# Mutating a nanobody against homoserine kinase

Target, homoserine kinase from Bacilli: MIPLSIRVPASTANVGPGFDSVGIALSLYLDVVVKEKADRWQVIHSFEESIPTDDKNLIVSTACKVCPSLSPHIIEVTSNIPLTRGLGSSASAIVVGIELANQLGNLNLTTDQKVQIATNFEGHPDNVAASILGGTVIGALDGKNVSVVRIESKELGVISLIPNEELNTEESRSVLPDVFPFHEAVKASAISNVLVAAFCQKKWEVVGEMMERDHFH

Starting nanobody (numbered sequentially along the chain): QVQLVETGGGLVQAGGSLRLSCVASGGTGDYDPTGWFRQAPGKERDFVAGISDFGGRTYYQDSVKGRFTISRDNAKNTVYLQMNSLKPEDTAVYYCKAYLDPPGLNWPLDFVWGRGTLVTVSS

Computed backbone of the complex, before any changes:
């Protein structure tokens, strides 16, 4: 019997003017191996002691929320994704949890259903859609409906400035304005459109220029 | 502090029916009741029925399929379990489970159990 194994990439988001919409999958991974059924959920990992080893673990709690009928298992979790550094570690855990529920529960979820479920957990599609689809993704959330398009980005290298302190996404968002003047919103939309077109056409100099013109930051 | 309150338990003869309710109260409205579990004496807590926020899917333990029906009233933040054709082996304390929605940025995802309601099915 071959053990069930799940691998999900990390991601980066907030790509300049592509705020909450553009996400890029990275070559850092969260891996889960399902060992065996058990009387209780058990999570084997070597992360910080504060990371739960029972059904309070985000991977397990996500899986159980998606598929409440799951029988407990022992799972082994490994990762080279730095936690809480803006590299989508919680998004990757949510995506792994959804796939764990899908496989163990025989849910037969489509990719679109996985993206929709994951987006509902995160509140925005960029990180989770990148972790599900790979590559570069462009997503939009309208109410509870999510739309996502993936573009290939095999030639793209990503450099991220990673703060030494933990990053809290909600604290970062609290410094953003509640409202925008209409003409500034139109400019931001146009810059984002050019950014996406430049990604599609691999016009990397234009990508760089549009990233420098971020009206949201 | 959020509390889950289960009601509707009691003593019933085999073949009878009961309807359980679970409502979250006493705090912010961040917890959503989603499922029912039960614990018979000397056994672990076991899944009975659940409802997912994702597409309204319902899930049932095999032994209760066709007899039990889970439903939810989102306006009242309440989940129900209609239990029909009850059998003595359904005797247990029934617990409601609710998750924090949405999860925070920090691990772990938070959830709570209710205090339970006793269901006794006499033969």
């Amino acid at each position: 019997m071959i053990p069930l194994s799940i691998r999900v990439p990390a991601s980066t988001a907030n790509v300049g003017p592509g705020f909450d919409s553009v996400g890029i999958a990275l070559s850092l991974y969260l891996d889960v191996v399902v060992k065996e059924k058990a009387d209780r959920w058990q999570v084997i990992h070597s992360f910080e002691e504060s990371i739960p080893t029972d059904d309070k673990n985000l991977i397990v709690s996500t899986a159980c929320k998606v598929c409440p009928s799951l029988s407990p298992h022992i799972i082994e979790v490994t990762s080279n994704i730095p936690l809480t550094r803006g590299l989508g570690s919680s998004a990757s855990a949510i995506v792994v949890g959804i796939e764990l529920a899908n496989q163990l529960g025989n849910l037969n979820l489509t990719t679109d259903q996985k993206v929709q479920i994951a987006t509902n957990f995160e509140g925005h599609p960029d990180n989770v859609a990148a972790s599900i689809l790979g590559g570069t993704v462009i997503g939009a959330l309208d109410g509870k409906n999510v739309s996502v398009v993936r573009i290939e980005s095999k030639e793209l290298g990503v450099i991220s400035l990673i703060p030494n302190e933990e990053l809290n996404t909600e604290e970062s968002r609290s410094v953003l304005p509640d409202v925008f003047p209409f003409h500034e919103a139109v400019k931001a939309s146009a810059i984002s459109n050019v950014l996406v077109a430049a990604f599609c056409q691999k016009k990397w100099e234009v990508v760089g220029e549009m990233m420098e013109r971020d009206h949201f930051h | 502090q959020v509390q889950l309150v289960e009601t509707g338990g009691g003593l019933v003869q085999a073949g009878g029916s009961l309807r359980l309710s679970c409502v979250a109260s006493g705090g912010t409205g961040d917890y959503d009741p989603t499922g029912w579990f039960r614990q018979a004496p000397g056994k672990e807590r076991d899944f009975v029925a659940g409802i997912s926020d994702f597409g309204g899917r319902t899930y049932y333990q095999d032994s209760v399929k066709g007899r039990f029906t889970i439903s939810r009233d989102n306006a009242k933040n309440t989940v129900y379990l209609q239990m029909n054709s009850l059998k003595p082996e359904d005797t247990a304390v029934y617990y409601c489970k609710a998750y924090l929605d949405p999860p925070g940025l920090n691990w772990p995802l938070d959830f709570v159990w209710g205090r339970g309601t006793l269901v006794t099915v006499s033969s």

All structures and outcomes here were computed, with each design judged by a predicted interface score and none by experiment.

## 1. L105Y

Binder L105, in CDR3, rested against target T169. With tyrosine there, predicted affinity was essentially unchanged, and the starting design remained the parent. Y105 kept the T169 contact and both packed against and hydrogen-bonded to target R173, apparently to little net benefit.

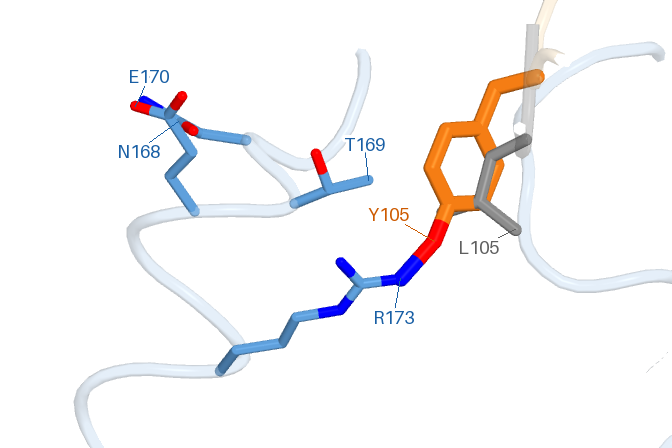
L105Y near target T169 and R173, with the old side chain gray, the new one orange and target residues blue. Throughout, dashed lines are the polar contacts of just the one model drawn; only those that persist from model to model count as bonds in the text.

## 2. Y99A

Binder Y99, in CDR3, lay against K65 on a target helix. Alanine was predicted to weaken binding greatly and was dropped. The model could no longer place the nanobody reliably, suggesting that the ring's packing against the lysine helped anchor it.

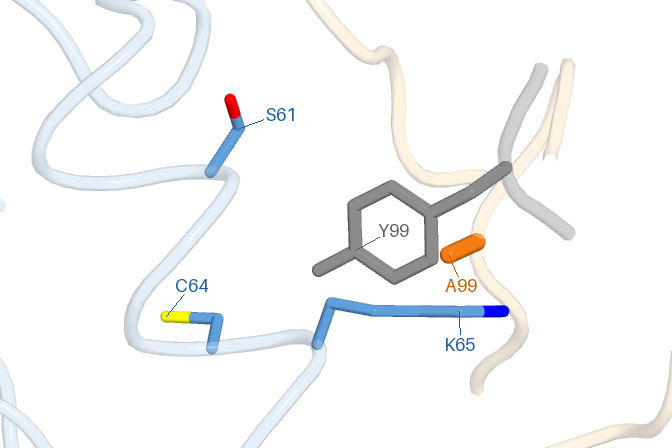
Y99A beside target S61, C64 and K65.

## 3. P103R

Binder P103, in CDR3, only grazed target F121. The arginine design came out ahead in the prediction and became the parent. R103 had no consistent partner, but the backbone of binder L109 gained a hydrogen bond to target S61. Removing proline's constraint may have let the loop settle differently.

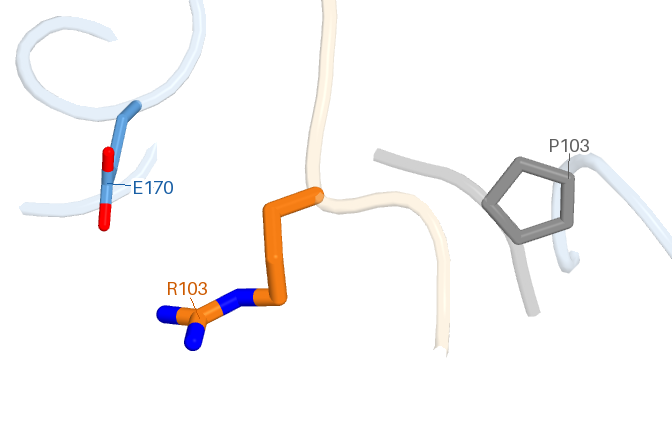
P103R near target E170, with the old binder superimposed on the new pose.

## 4. Y99A, R103P, L105G

In the parent's CDR3, Y99 packed against target S61 and K65, R103 lacked a stable contact, and L105 brushed target S90. The triple mutant was far inferior by the score and was discarded. It had no dependable binding geometry. Y99A, already damaging alone, could account for this, although restoring P103 may also have contributed.

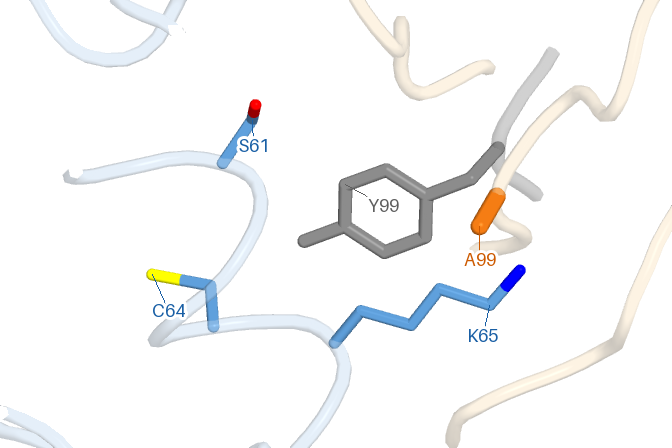
Y99A with target S61, C64 and K65.

## 5. R57V

Binder R57, in CDR2, made marginal contact with target L107. Predicted affinity fell with valine, so arginine stayed. V57 had no persistent contact. In the starting model, R57 had hydrogen-bonded to the L107 backbone, so its reach and donor groups may have mattered.

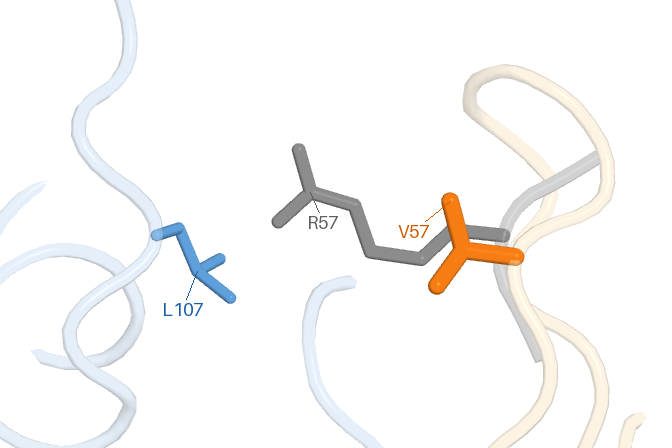
R57V next to target L107.

## 6. G50T, G104Y, L105R

Binder G50 in CDR2 lightly touched target P68, while in CDR3 G104 had no regular partner and L105 skimmed target S90. The modelled interaction got much weaker, and the parent was kept. No trustworthy pose emerged. Larger side chains may have crowded the interface, but no single mutation could be blamed.

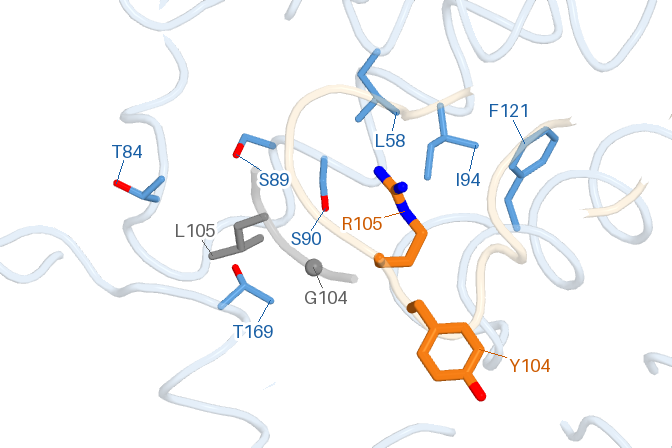
L105R and G104Y, overlaid on the parent's pose, near target T84, S90, F121 and T169.

## 7. S52W, R103W, W107I

Binder S52 in CDR2 grazed target K65 and V66. In CDR3, R103 had no lasting contact, and W107 nestled among target I51, P52, L58 and A93. This design came out far behind in the prediction and was set aside. Its placement was uncertain. Losing the large indole from a hydrophobic patch was a plausible cause, though either new tryptophan could also have interfered.

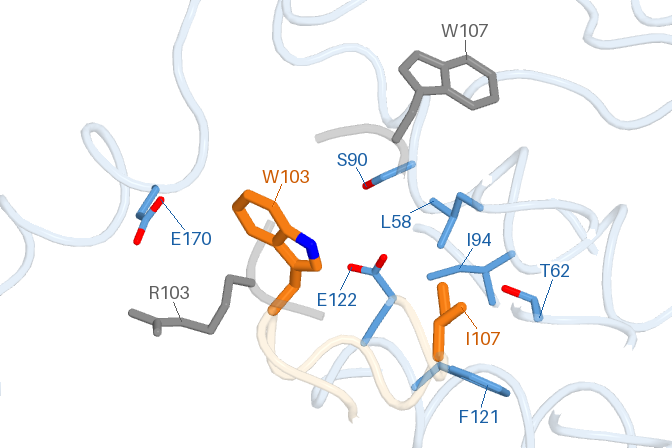
W107I and R103W, overlaid on the parent's pose, near target L58, S90, I94 and F121.

## 8. P102Y, L105G, P108G

These CDR3 residues made only glancing contacts: P102 with target F121, L105 with target S90, and P108 with target P52 and K56. Predicted affinity rose, and the design became the parent.

Y102 packed against target L58, I94 and F121 and hydrogen-bonded to S90, while both glycines stayed in light contact. Binder W107 gained packing with target L30 and S89 and a hydrogen bond to S89, whereas binder F111 lost its backbone hydrogen bond to target K56. Tyrosine probably suited this hydrophobic patch with a polar edge, and the glycines may have helped the loop fit, but their contributions were not separated.

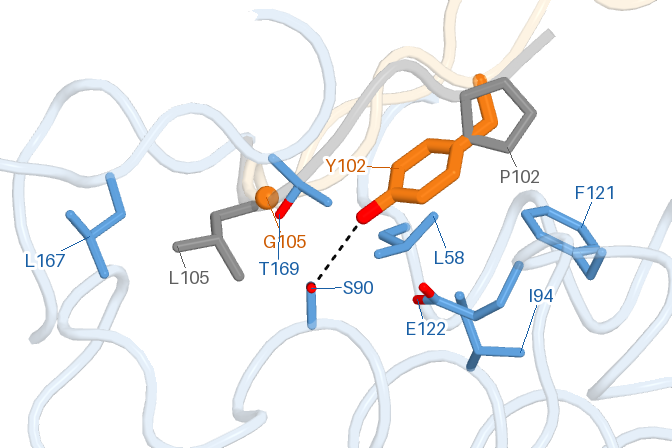
P102Y and L105G among target L58, S90, I94, F121 and T169.

## 9. F54I

Binder F54, in CDR2, covered target K65, V66, I117 and F121. Isoleucine came out level in the prediction and was not adopted. I54 packed against target V66, L109 and I117, and binder Y99 gained contact with target C64. This patch seemed to accept aliphatic as well as aromatic side chains.

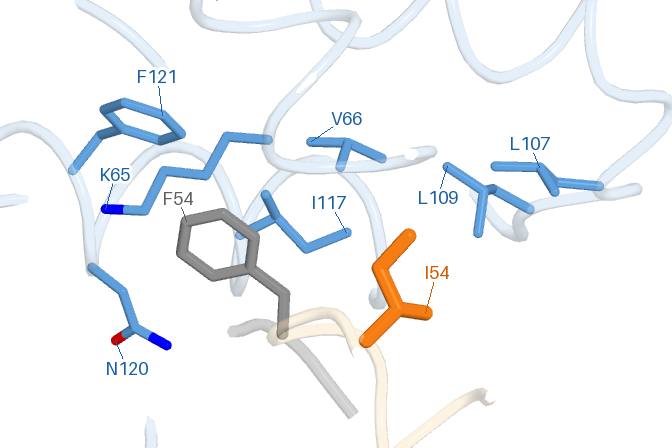
F54I among target K65, V66, L109, I117 and F121.

## 10. Y99R

Binder Y99 still leaned on target S61 and K65. Predicted affinity fell sharply with arginine, so tyrosine was retained. The complex could not be modelled with confidence. As with alanine, loss of ring packing was the likely problem, perhaps compounded by a positive charge near K65.

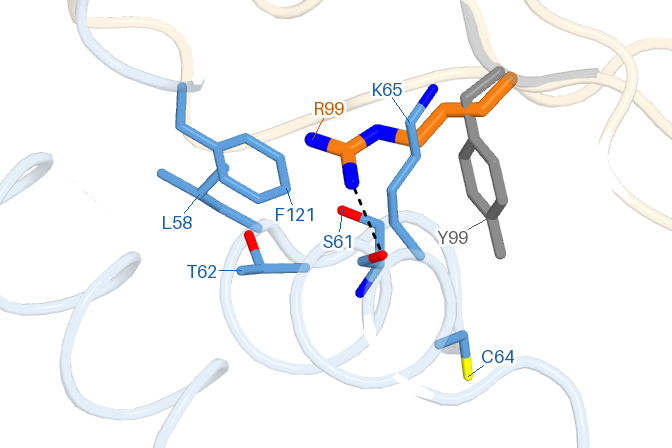
Y99R near target S61, C64 and K65.

## 11. P33M

Binder P33, in CDR1, had no sustained contact with the target. Methionine left the modelled interaction about as strong, and the parent stood. M33 found no partner either, consistent with a position outside the interface.

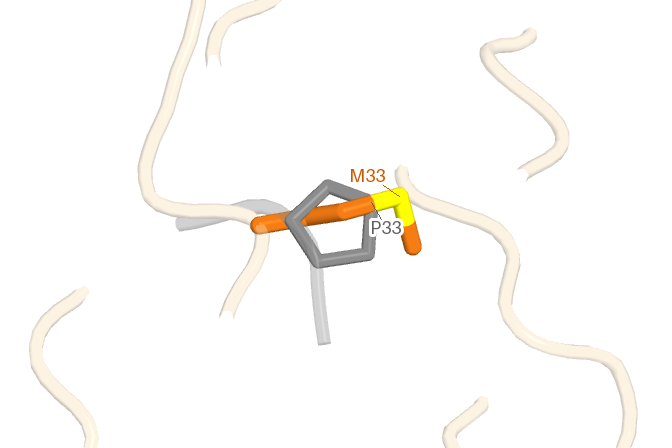
P33M, with no target residue close enough to draw.

## 12. F54I, Y99G, G104R

Binder F54 contacted target K65, V66, I117 and F121; binder Y99 lay on target S61 and K65; and binder G104 just reached target T169. The combination was far inferior by the score and was rejected.

I54 kept only I117, and G99 lost steady contact. R104 formed salt bridges with target E122 and D126, and binder Y102 also engaged E122. However, binder Y59 lost its hydrogen bond to the target V66 backbone, and binder L109 came off target F121. Given the earlier single mutations, removing Y99 was the likeliest cause.

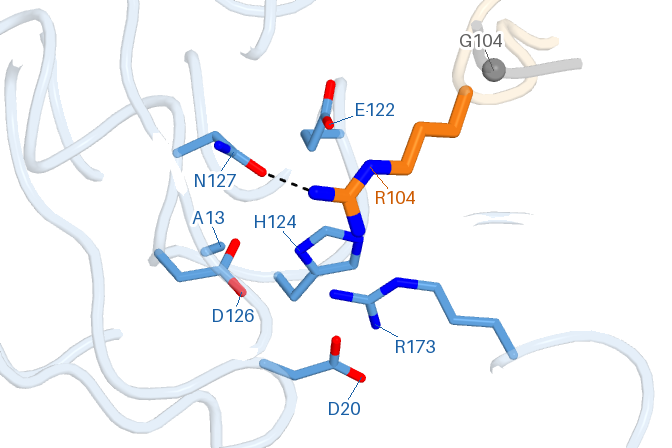
G104R among target E122, H124, D126, N127 and R173.

## 13. G104R

Binder G104, in slight contact with target T169, was now mutated alone. Predicted affinity held about steady, and the parent was unchanged. R104 made salt bridges with target E122 and D126 and hydrogen bonds with H124 and N127. It also approached the positive target R173, and binder R57 lost its hydrogen bond to the target L107 backbone. These costs, along with stripping water from charged groups, may have cancelled the gains.

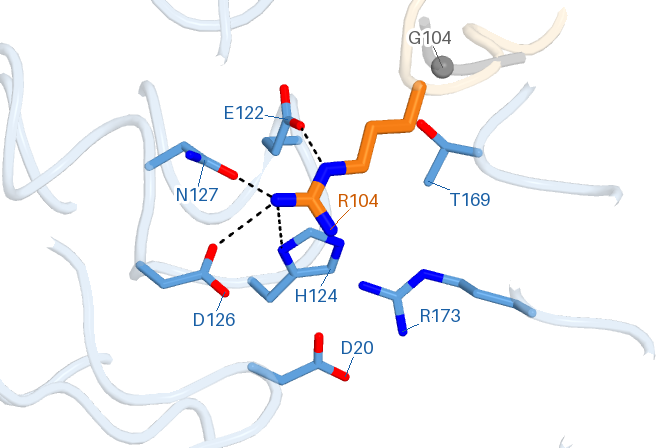
G104R with target E122, H124, D126, T169 and R173.

## 14. Y59M, Y99K, G104N

Binder Y59, in CDR2, hydrogen-bonded to the target V66 backbone and lay across target C67, P68, S69 and L107. Binder Y99 met target S61 and K65, and binder G104 brushed target T169. The mutations were predicted to weaken binding severely and were not kept. The model gave no reliable arrangement. This fitted the other Y99 replacements, leaving the effects of Y59M and G104N unresolved.

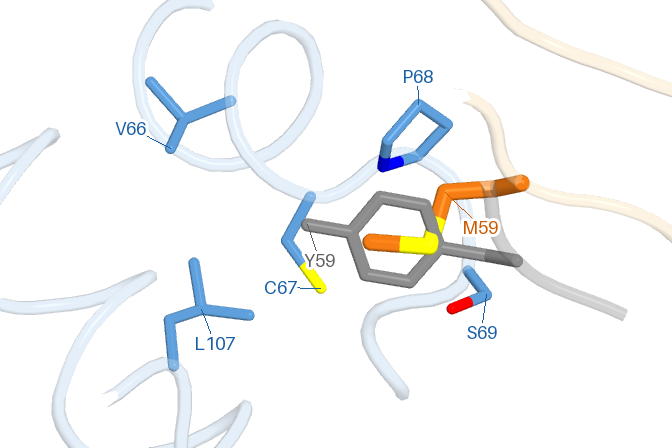
Y59M beside target V66, C67, P68, S69 and L107.

## 15. G50S, Y99N, R103L

Binder G50 and R103 made faint contact with target P68 and E170, respectively, while binder Y99 packed against target S61 and K65. The design finished far behind in the prediction, leaving the parent in place. No credible pose was available to interpret, but losing the Y99 ring was again the simplest explanation.

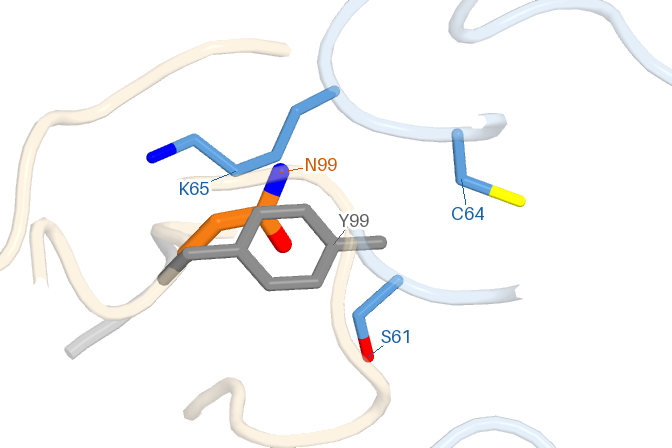
Y99N, overlaid on the parent's pose, near target S61, C64 and K65.

## 16. D53G, Y102W, F111Y

Binder D53 in CDR2 formed a salt bridge with target K65. In CDR3, Y102 contacted target L58, S90, I94 and F121, and F111 rested on target D55. The design was comparable by the score and was not carried forward.

G53 made a backbone-to-backbone hydrogen bond with K65. W102 covered the same patch plus target E122, without the hydrogen bond to S90. Y111 hydrogen-bonded to D55 and packed against it and target K56. Gains and losses may have balanced, or each mutation may have mattered little.

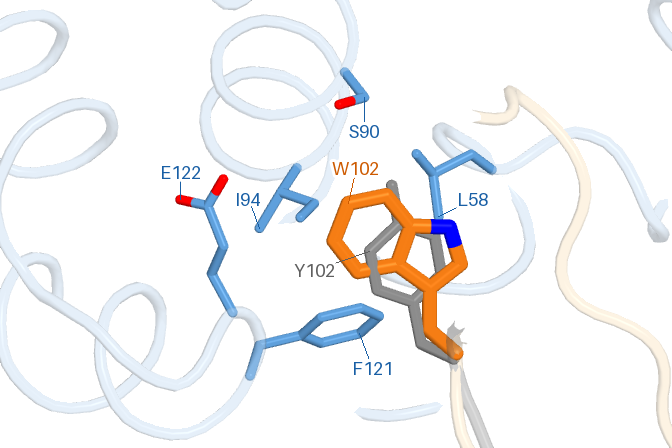
Y102W among target L58, S90, I94, F121 and E122.

## The final design and what the predictions favor

Design 8 was the best overall: QVQLVETGGGLVQAGGSLRLSCVASGGTGDYDPTGWFRQAPGKERDFVAGISDFGGRTYYQDSVKGRFTISRDNAKNTVYLQMNSLKPEDTAVYYCKAYLDYRGGNWGLDFVWGRGTLVTVSS

It carried P102Y, P103R, L105G and P108G, all in CDR3, and was superior to the start by the score. Its interface was predicted with moderate confidence.

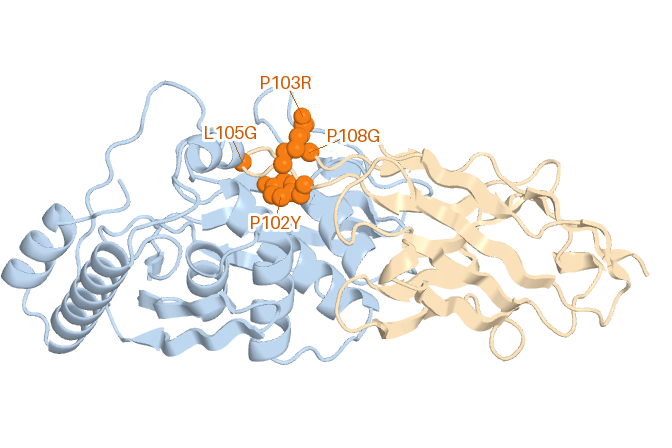
The final complex, with the target pale blue, the binder pale orange and side chains that differ from the start as orange spheres.

The predictions favored an interface built on CDR3 aromatics. Tyrosine at binder position 99, against target S61 and K65, had the strongest support. Position 102 accommodated tyrosine or tryptophan against target L58, I94 and F121, while binder W107 filled a largely hydrophobic site including target L30, I51 and A93. Neither of those two positions was tested alone. Nearby, binder L109 supplied backbone hydrogen bonds and binder D110 paired with target K56, though neither was mutated.

In CDR2, the models accepted either phenylalanine or isoleucine at 54, preferred arginine to valine at 57 beside target L107, and placed Y59 across the target's C67 to S69 loop.

The predictions also favored replacing lightly engaged CDR3 prolines, although only P103R showed this in isolation. Extra polar contacts from binder positions 104 and 105 brought no predicted gain. The changes to avoid, on this evidence, were swapping Y99 for a small, polar or positively charged residue, shortening R57 to valine and, less certainly, giving up W107.